A nanobody against an acyl carrier protein

The target is an acyl carrier protein from a Saprospiraceae bacterium.

Target sequence: MKTHILQYLSYILGRPAQQIYSSDSLENDLQLDSIDRMDLIFKLENMFGVELSADEIEKVNTVDDLCFAFEHSHSLLTH

Starting nanobody, numbered sequentially along its chain: QVQLVESGGGVVQAGGSLRLSCAASGSISSNAVMAWYRQAPGNVRRLVAAIRTASGRTNYEDSVRGRFTISRDNAENTVSLQMNSLKPEDTAIYYCNVFFFDPAIGQPYESWGQGTQVTVSS

Computed backbone of the complex, before any changes:
Amino acid sequence: MKTHILQYLSYILGRPAQQIYSSDSLENDLQLDSIDRMDLIFKLENMFGVELSADEIEKVNTVDDLCFAFEHSHSLLTH
Amino acid sequence: QVQLVESGGGVVQAGGSLRLSCAASGSISSNAVMAWYRQAPGNVRRLVAAIRTASGRTNYEDSVRGRFTISRDNAENTVSLQMNSLKPEDTAIYYCNVFFFDPAIGQPYESWGQGTQVTVSS
């Protein structure tokens, strides 16, 4: 799951996945504003077959937060 | 390969309505996102609205919420954007987009339409 998230971020940012760090802020370091973040999360939700709550989305600030939110949500659904 | 053709753009007065349509040629994955983006002069292309093909769940950019409605018809090969209460700041080229990701190939598939101009005069 984290690998696919990094690959998608690499695709939209136009940079190698190795240059995307877990501590990077989506907004400040990767320059993804609120519209970009909403677009990104919606596509990841589709990719993994999950839906994040508003509370979960609000907690997503870094690449690590993003990965955690999807790994946690996917684990709870068990498919 | 999916080809997308937009239609329905034009010139309309503020407060008016337009309905954009996007026809897809070929098969669209049951697990795809279809979307409308727009690009105003001097700006980057930005999401307006998106819909998941499997669930029908929608997402809207805040400035269009309550005014624009994205929908698919029963054939699943056409997506529409109903635009009501149009404002001059909605003036842009509107692009249809389809996106899906197959983990087996490791890259997303994405295709864009040619764009249709929407101009809202005051």

Every structure and effect described here comes from computation, and none from measurement.

Mutant 1. The binder receives two mutations, valine 33 to alanine in CDR1 and threonine 58 to proline in CDR2. Val33 rests against target Phe42 and Asn46, while Thr58 only grazes Phe42. The mutant ranks worse, so the starting sequence remains the working design. Ala33 keeps both partners, but binder Arg57 and Asn59 lose their packing on target Phe42 and Met38. Proline may distort the backbone between them, though the smaller alanine could also contribute.

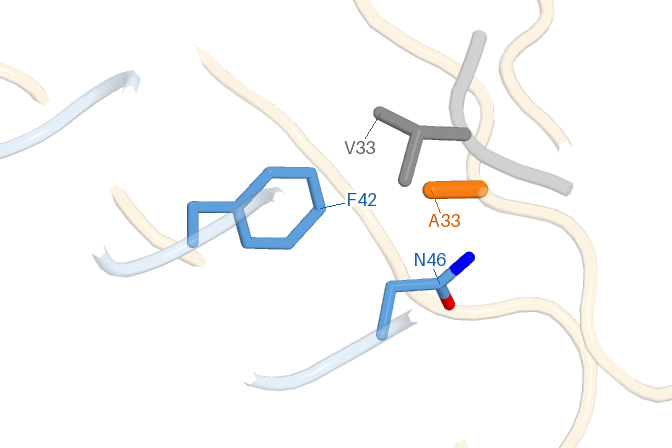
Valine 33 to alanine beside target Phe42 and Asn46, with the old side chain gray, the new one orange and target residues blue. Each close-up shows one of several predicted models, with close polar atoms joined by dashes; the text follows the consensus of the predictions, so the two can differ.

Mutant 2. In CDR3, phenylalanine 101 to leucine replaces a ring that lies against target His4 and Met47. The result is a predicted loss. Leu101 finds no lasting partner, and binder Pro108 slips off target Tyr11. Leucine is still hydrophobic, but it probably lacks the reach and flat surface that this patch needs.

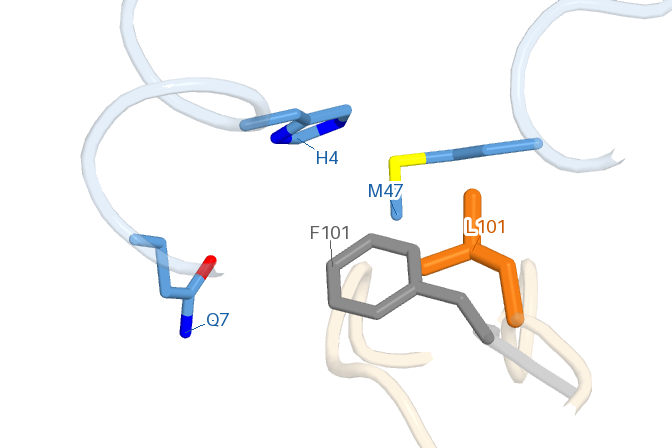
Phenylalanine 101 to leucine, with target His4, Gln7 and Met47.

Mutant 3. Glycine 106 to leucine is paired with glutamate 110 to lysine, both in CDR3. Gly106 brushes target Gln7, and Glu110 hydrogen-bonds to target Tyr11. This mutant ranks far worse and cannot be placed reliably on the target. Lysine cannot accept a hydrogen bond as glutamate does, and it may repel nearby target Lys43. Losing a flexible glycine could also strain the loop.

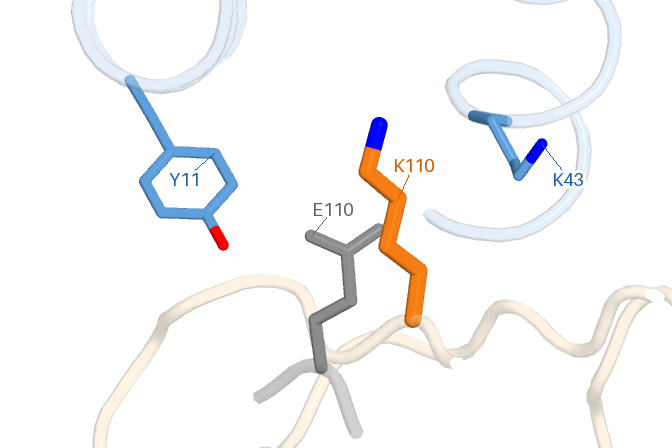
Glutamate 110 to lysine, with target Tyr11 and Lys43.

Mutant 4. The mutations are isoleucine 51 to tyrosine in CDR2 and phenylalanine 99 to aspartate in CDR3. Ile51 has only marginal contact with target Phe42, whereas Phe99 packs against target Tyr8 and Lys43. A weaker binder is expected, and its binding position is uncertain. Aspartate would put a small charged group where a broad ring sat, and tyrosine may fit poorly at 51. Either could be responsible.

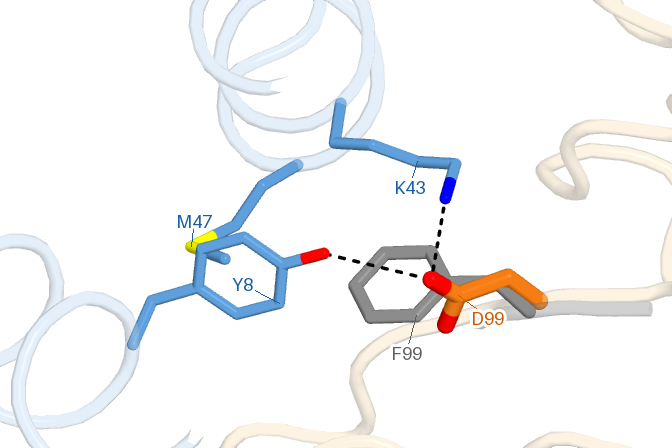
Phenylalanine 99 to aspartate, with target Tyr8, Lys43 and Met47.

Mutant 5. Valine 33 to proline comes with proline 108 to glutamine in CDR3. Val33 touches target Phe42 and Asn46, and Pro108 sits against target Tyr8 and Tyr11. The pair is predicted to be damaging. Pro33 retains both contacts, but Gln108 holds neither tyrosine, and the backbone of binder Asn31 loses its hydrogen bond to target Asn46. Proline rings stack well on aromatics, so losing that arrangement at 108 is one plausible cost.

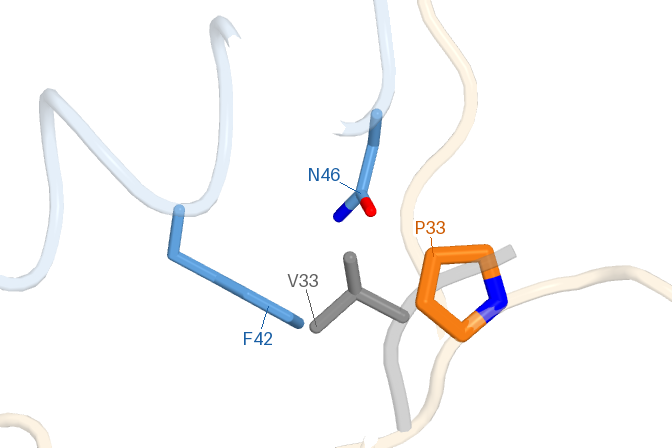
Valine 33 to proline, with target Phe42 and Asn46 and the old binder laid onto the new pose.

Mutant 6. Arginine 57 to glutamine in CDR2 joins glutamate 110 to lysine. Arg57 leans on target Phe42 and forms a salt bridge with target Glu51, while Glu110 bonds to target Tyr11. The predicted loss is large, with no dependable model of the complex. Neutral glutamine cannot keep the salt bridge. Lys110 has now appeared in two large losses, which makes it suspect, although each time another mutation accompanies it.

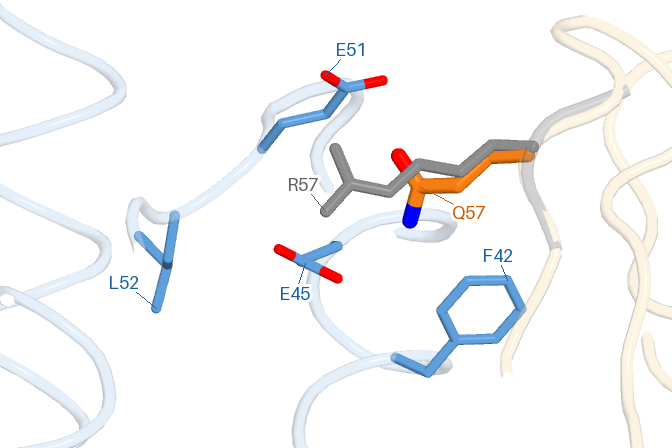
Arginine 57 to glutamine, laid onto the earlier design's pose, with target Phe42, Glu45, Glu51 and Leu52.

Mutant 7. Phenylalanine 101 to tryptophan alters the CDR3 ring that meets target His4 and Met47. The mutant ranks better and becomes the working design. Trp101 keeps both partners and adds target Gln7 and Tyr8, while binder Pro103 settles against Met47. Together with the leucine result, this suggests that the helical surface here rewards a large, flat aromatic side chain that can span several residues.

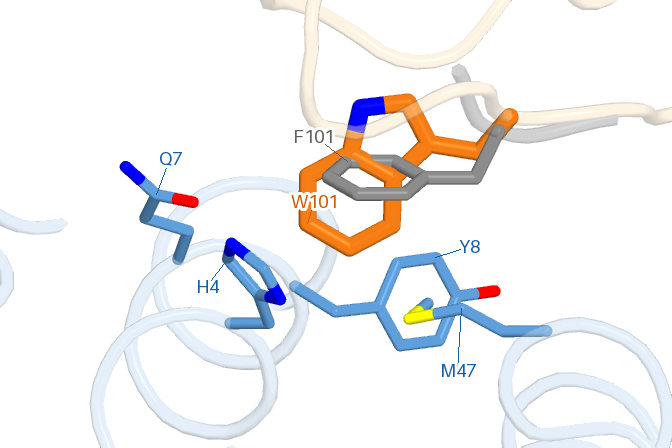
Phenylalanine 101 to tryptophan, with target His4, Gln7, Tyr8 and Met47.

Mutant 8. Arginine 52 to tyrosine in CDR2 is combined with proline 103 to lysine in CDR3. Arg52 packs on target Phe42 and Asn46 and hydrogen-bonds to Asn46 and the backbone of target Val50. Pro103 touches target His4 and Met47. A much weaker binder is expected, and no trustworthy placement emerges. A stiff tyrosine ring may not fit where a flexible chain lay, and lysine may loosen CDR3, but the two effects cannot be separated.

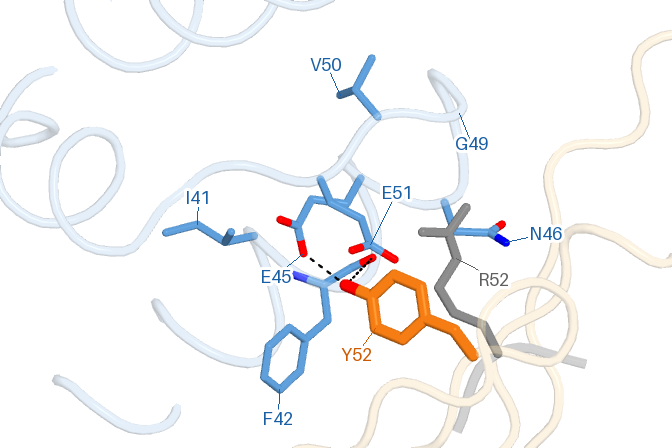
Arginine 52 to tyrosine, with target Ile41, Phe42, Glu45, Asn46, Gly49, Val50 and Glu51.

Mutant 9. Serine 29 to proline changes a CDR1 residue with no persistent target contact. It ranks worse than the working design. Pro29 also stays clear of the target, and binder Pro103 loses its contact with target Met47. The contacts do not really explain the result, though proline might alter the shape of the loop.

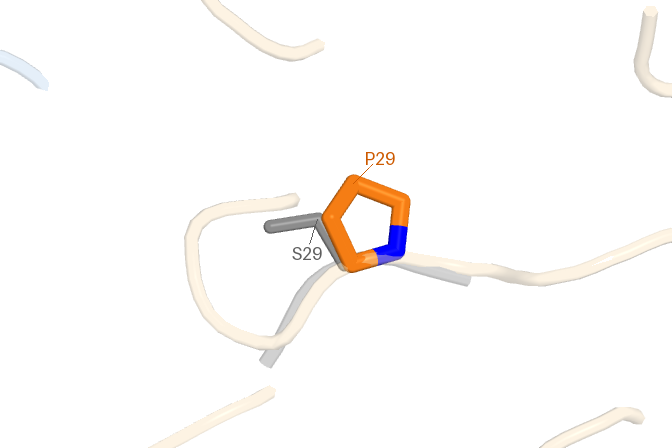
Serine 29 to proline, with no target residue close enough to draw.

Mutant 10. Here the binder carries isoleucine 51 to aspartate and phenylalanine 99 to leucine. Ile51 skims target Phe42, and Phe99 lies on target Tyr8 and Lys43. The combination is predicted to be very damaging, and leaves the docking unresolved. Since Ile51 hardly meets the target, it may support the nanobody's own core, where a charge would be costly. Leucine may also cover Tyr8 less well than a ring does.

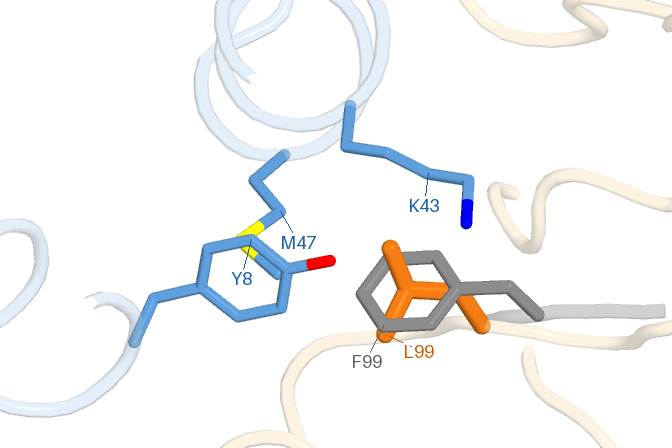
Phenylalanine 99 to leucine, with target Tyr8, Lys43 and Met47.

Mutant 11. Alanine 32 to arginine in CDR1 accompanies isoleucine 51 to asparagine. The old residues make only glancing contact with target Asn46 and Phe42, respectively. The mutant ranks far worse. Neither new residue gains a firm contact. Binder Val33 leaves target Phe42 and Lys43, and binder Arg52 trades its hydrogen bond to Asn46 for salt bridges with target Glu45 and Glu51. The binder seems to shift, and the new charge pairs apparently do not repay the lost fit.

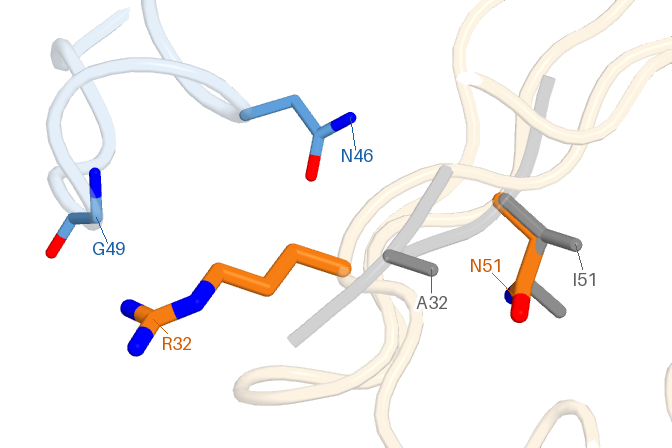
Alanine 32 to arginine and isoleucine 51 to asparagine, with target Asn46 and Gly49 and the old binder laid onto the new pose.

Mutant 12. Two CDR3 neighbors change, glycine 106 to aspartate and glutamine 107 to alanine. In the working design Gly106 has no steady partner, and Gln107 just reaches target Tyr11. This is a predicted gain, and both mutations are carried forward. Asp106 hydrogen-bonds to target His4 and, through its backbone, to target Gln7, which Ala107 lightly touches. Binder Glu110 now packs on Tyr11, although Pro103 loses its contacts. The new bonds may anchor the loop, but neither mutation is tested alone.

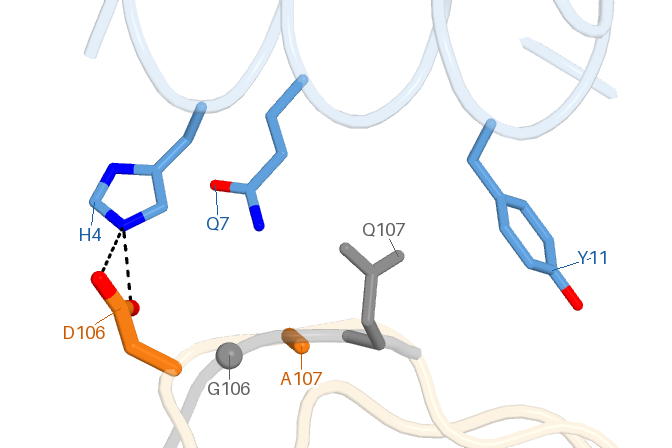
Glycine 106 to aspartate and glutamine 107 to alanine, with target His4, Gln7 and Tyr11.

Mutant 13. Alanine 50 to phenylalanine in CDR2 comes with asparagine 97 to aspartate in CDR3. Ala50 packs against target Phe42, and Asn97 is at the edge of contact with target Lys43. A large loss is predicted. Phe50 still meets Phe42 and Asp97 forms a salt bridge with Lys43, but binder Arg52 comes off Phe42 and binder Val33 off Lys43. The added ring may crowd its neighbors, or the added charge may be too enclosed.

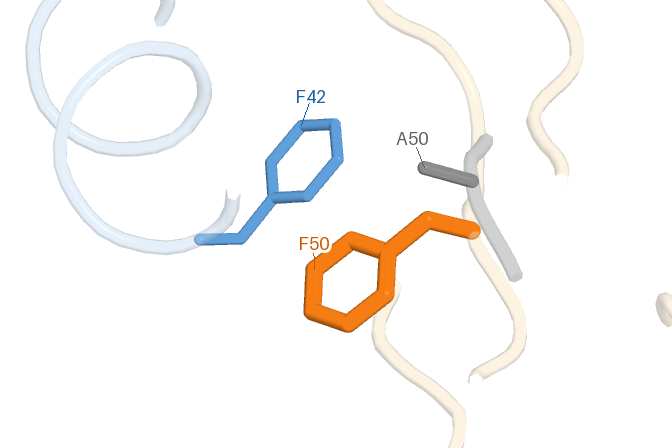
Alanine 50 to phenylalanine, with target Phe42.

Mutant 14. The mutations are asparagine 31 to histidine in CDR1 and proline 108 to arginine. Asn31 makes two hydrogen bonds with target Asn46, and Pro108 rests on target Tyr11. The mutant is expected to bind more weakly. His31 keeps only the bond from its own backbone, Arg108 scarcely reaches Tyr11, and binder Asp106 loses its bonds to target His4 and Gln7. Proline may help hold this stretch of CDR3 in shape, though histidine could share the blame.

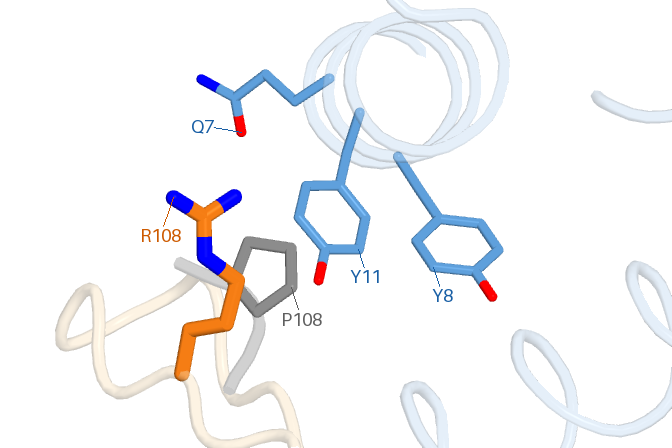
Proline 108 to arginine, with target Gln7, Tyr8 and Tyr11.

Mutant 15. Valine 33 to isoleucine adds one carbon to a side chain that now touches target Phe42, Lys43 and Asn46. The mutant ranks worse. Ile33 keeps all three partners, but binder Arg52 loses its bond to the backbone of target Val50, and framework Arg46 stops packing on target Ile35. The extra bulk may nudge Arg52, which shares this patch, out of position.

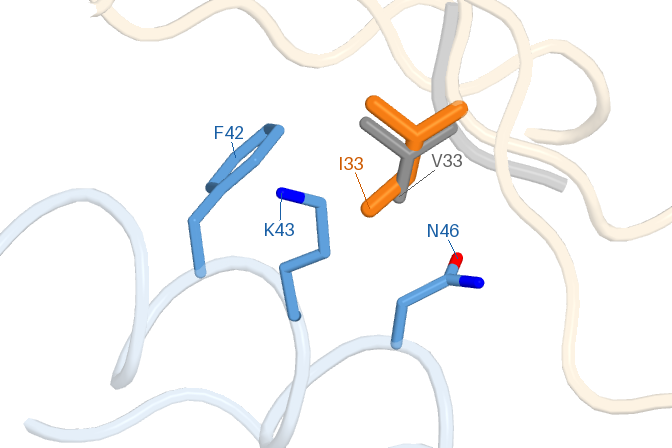
Valine 33 to isoleucine, with target Phe42, Lys43 and Asn46.

Mutant 16. Asparagine 31 to isoleucine is paired with aspartate 106 to glutamate. Asn31 bonds to target Asn46, and Asp106 to target His4 and Gln7. The pair is predicted to be strongly damaging. Ile31 retains only its backbone bond, Glu106 has no stable contact, and binder Trp101 loses Gln7. Glutamate keeps the charge, so length may matter at 106, while isoleucine lacks the amide that bonded at 31.

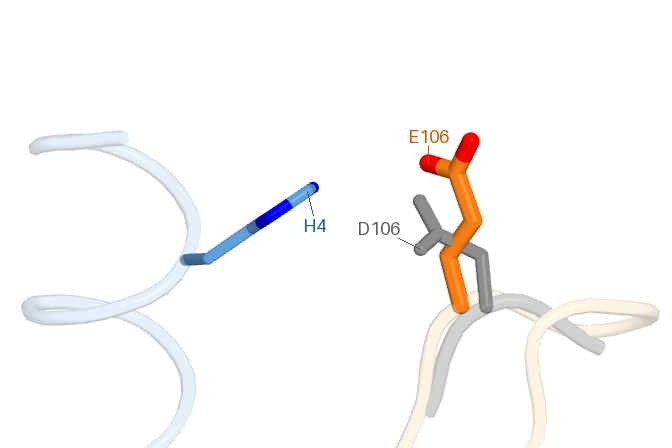
Aspartate 106 to glutamate, with target His4.

Mutant 17. Valine 33 to isoleucine returns, now with arginine 52 to methionine. Val33 contacts target Phe42, Lys43 and Asn46, while Arg52 packs on Phe42 and Asn46 and bonds to the backbone of target Val50. The mutant ranks better and becomes the working design. Ile33 keeps its three partners, Met52 packs on target Phe42, Glu45 and Asn46, and binder Arg57 gains a salt bridge with Glu45. Because Ile33 alone is a predicted loss, Met52 makes the difference in this background. Its flexible, uncharged chain may fit better beside isoleucine, though methionine is never tried with Val33.

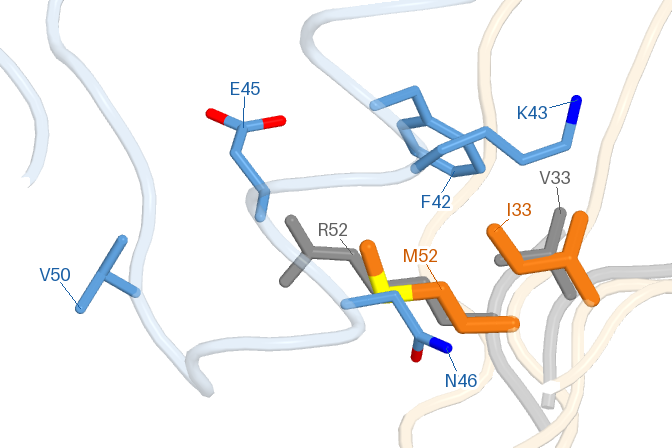
Arginine 52 to methionine and valine 33 to isoleucine, with target Phe42, Lys43, Glu45, Asn46 and Val50.

Mutant 17 is the best design overall. It carries Ile33, Met52, Trp101, Asp106 and Ala107, ranks far better than the start, and has a confidently predicted interface.

Final sequence: QVQLVESGGGVVQAGGSLRLSCAASGSISSNAIMAWYRQAPGNVRRLVAAIMTASGRTNYEDSVRGRFTISRDNAENTVSLQMNSLKPEDTAIYYCNVFFWDPAIDAPYESWGQGTQVTVSS

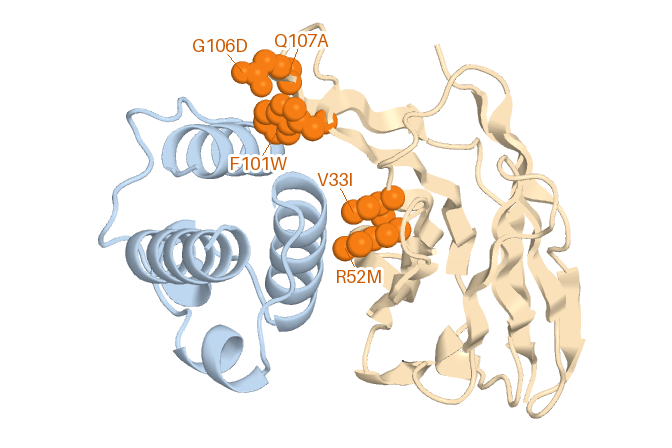
The final complex, with the target pale blue, the binder pale orange and the side chains that differ from the start as orange spheres.

The predictions favor a binder that covers two patches of this target. Around target Phe42 and Asn46, they favor snug nonpolar packing from binder Ile33 and Met52 together, beside a small Ala50. Binder Asn31 bonds to Asn46, and Arg57 supplies a positive charge for target Glu45 and Glu51. Framework Tyr37 and Arg46, never varied here, add polar contacts to target Asp39 and Lys43 and to target Asp33 and Asp36, respectively.

Around target His4, Gln7, Tyr8, Tyr11 and Met47, the clearest predicted preference is for a large aromatic at binder position 101. The favored loop also has a ring at 99, a short aspartate at 106 next to Ala107, proline at 108 and glutamate at 110, although these rest on paired mutations.

The predictions argue against leucine at 101, proline at 29 and isoleucine at 33 while Arg52 remains. With less certainty, they also disfavor replacing Ile51, adding bulk at 50 and placing lysine at 110. Several mutants gain salt bridges yet rank worse, so new charge pairs appear to be a poor trade for existing packing and hydrogen bonds.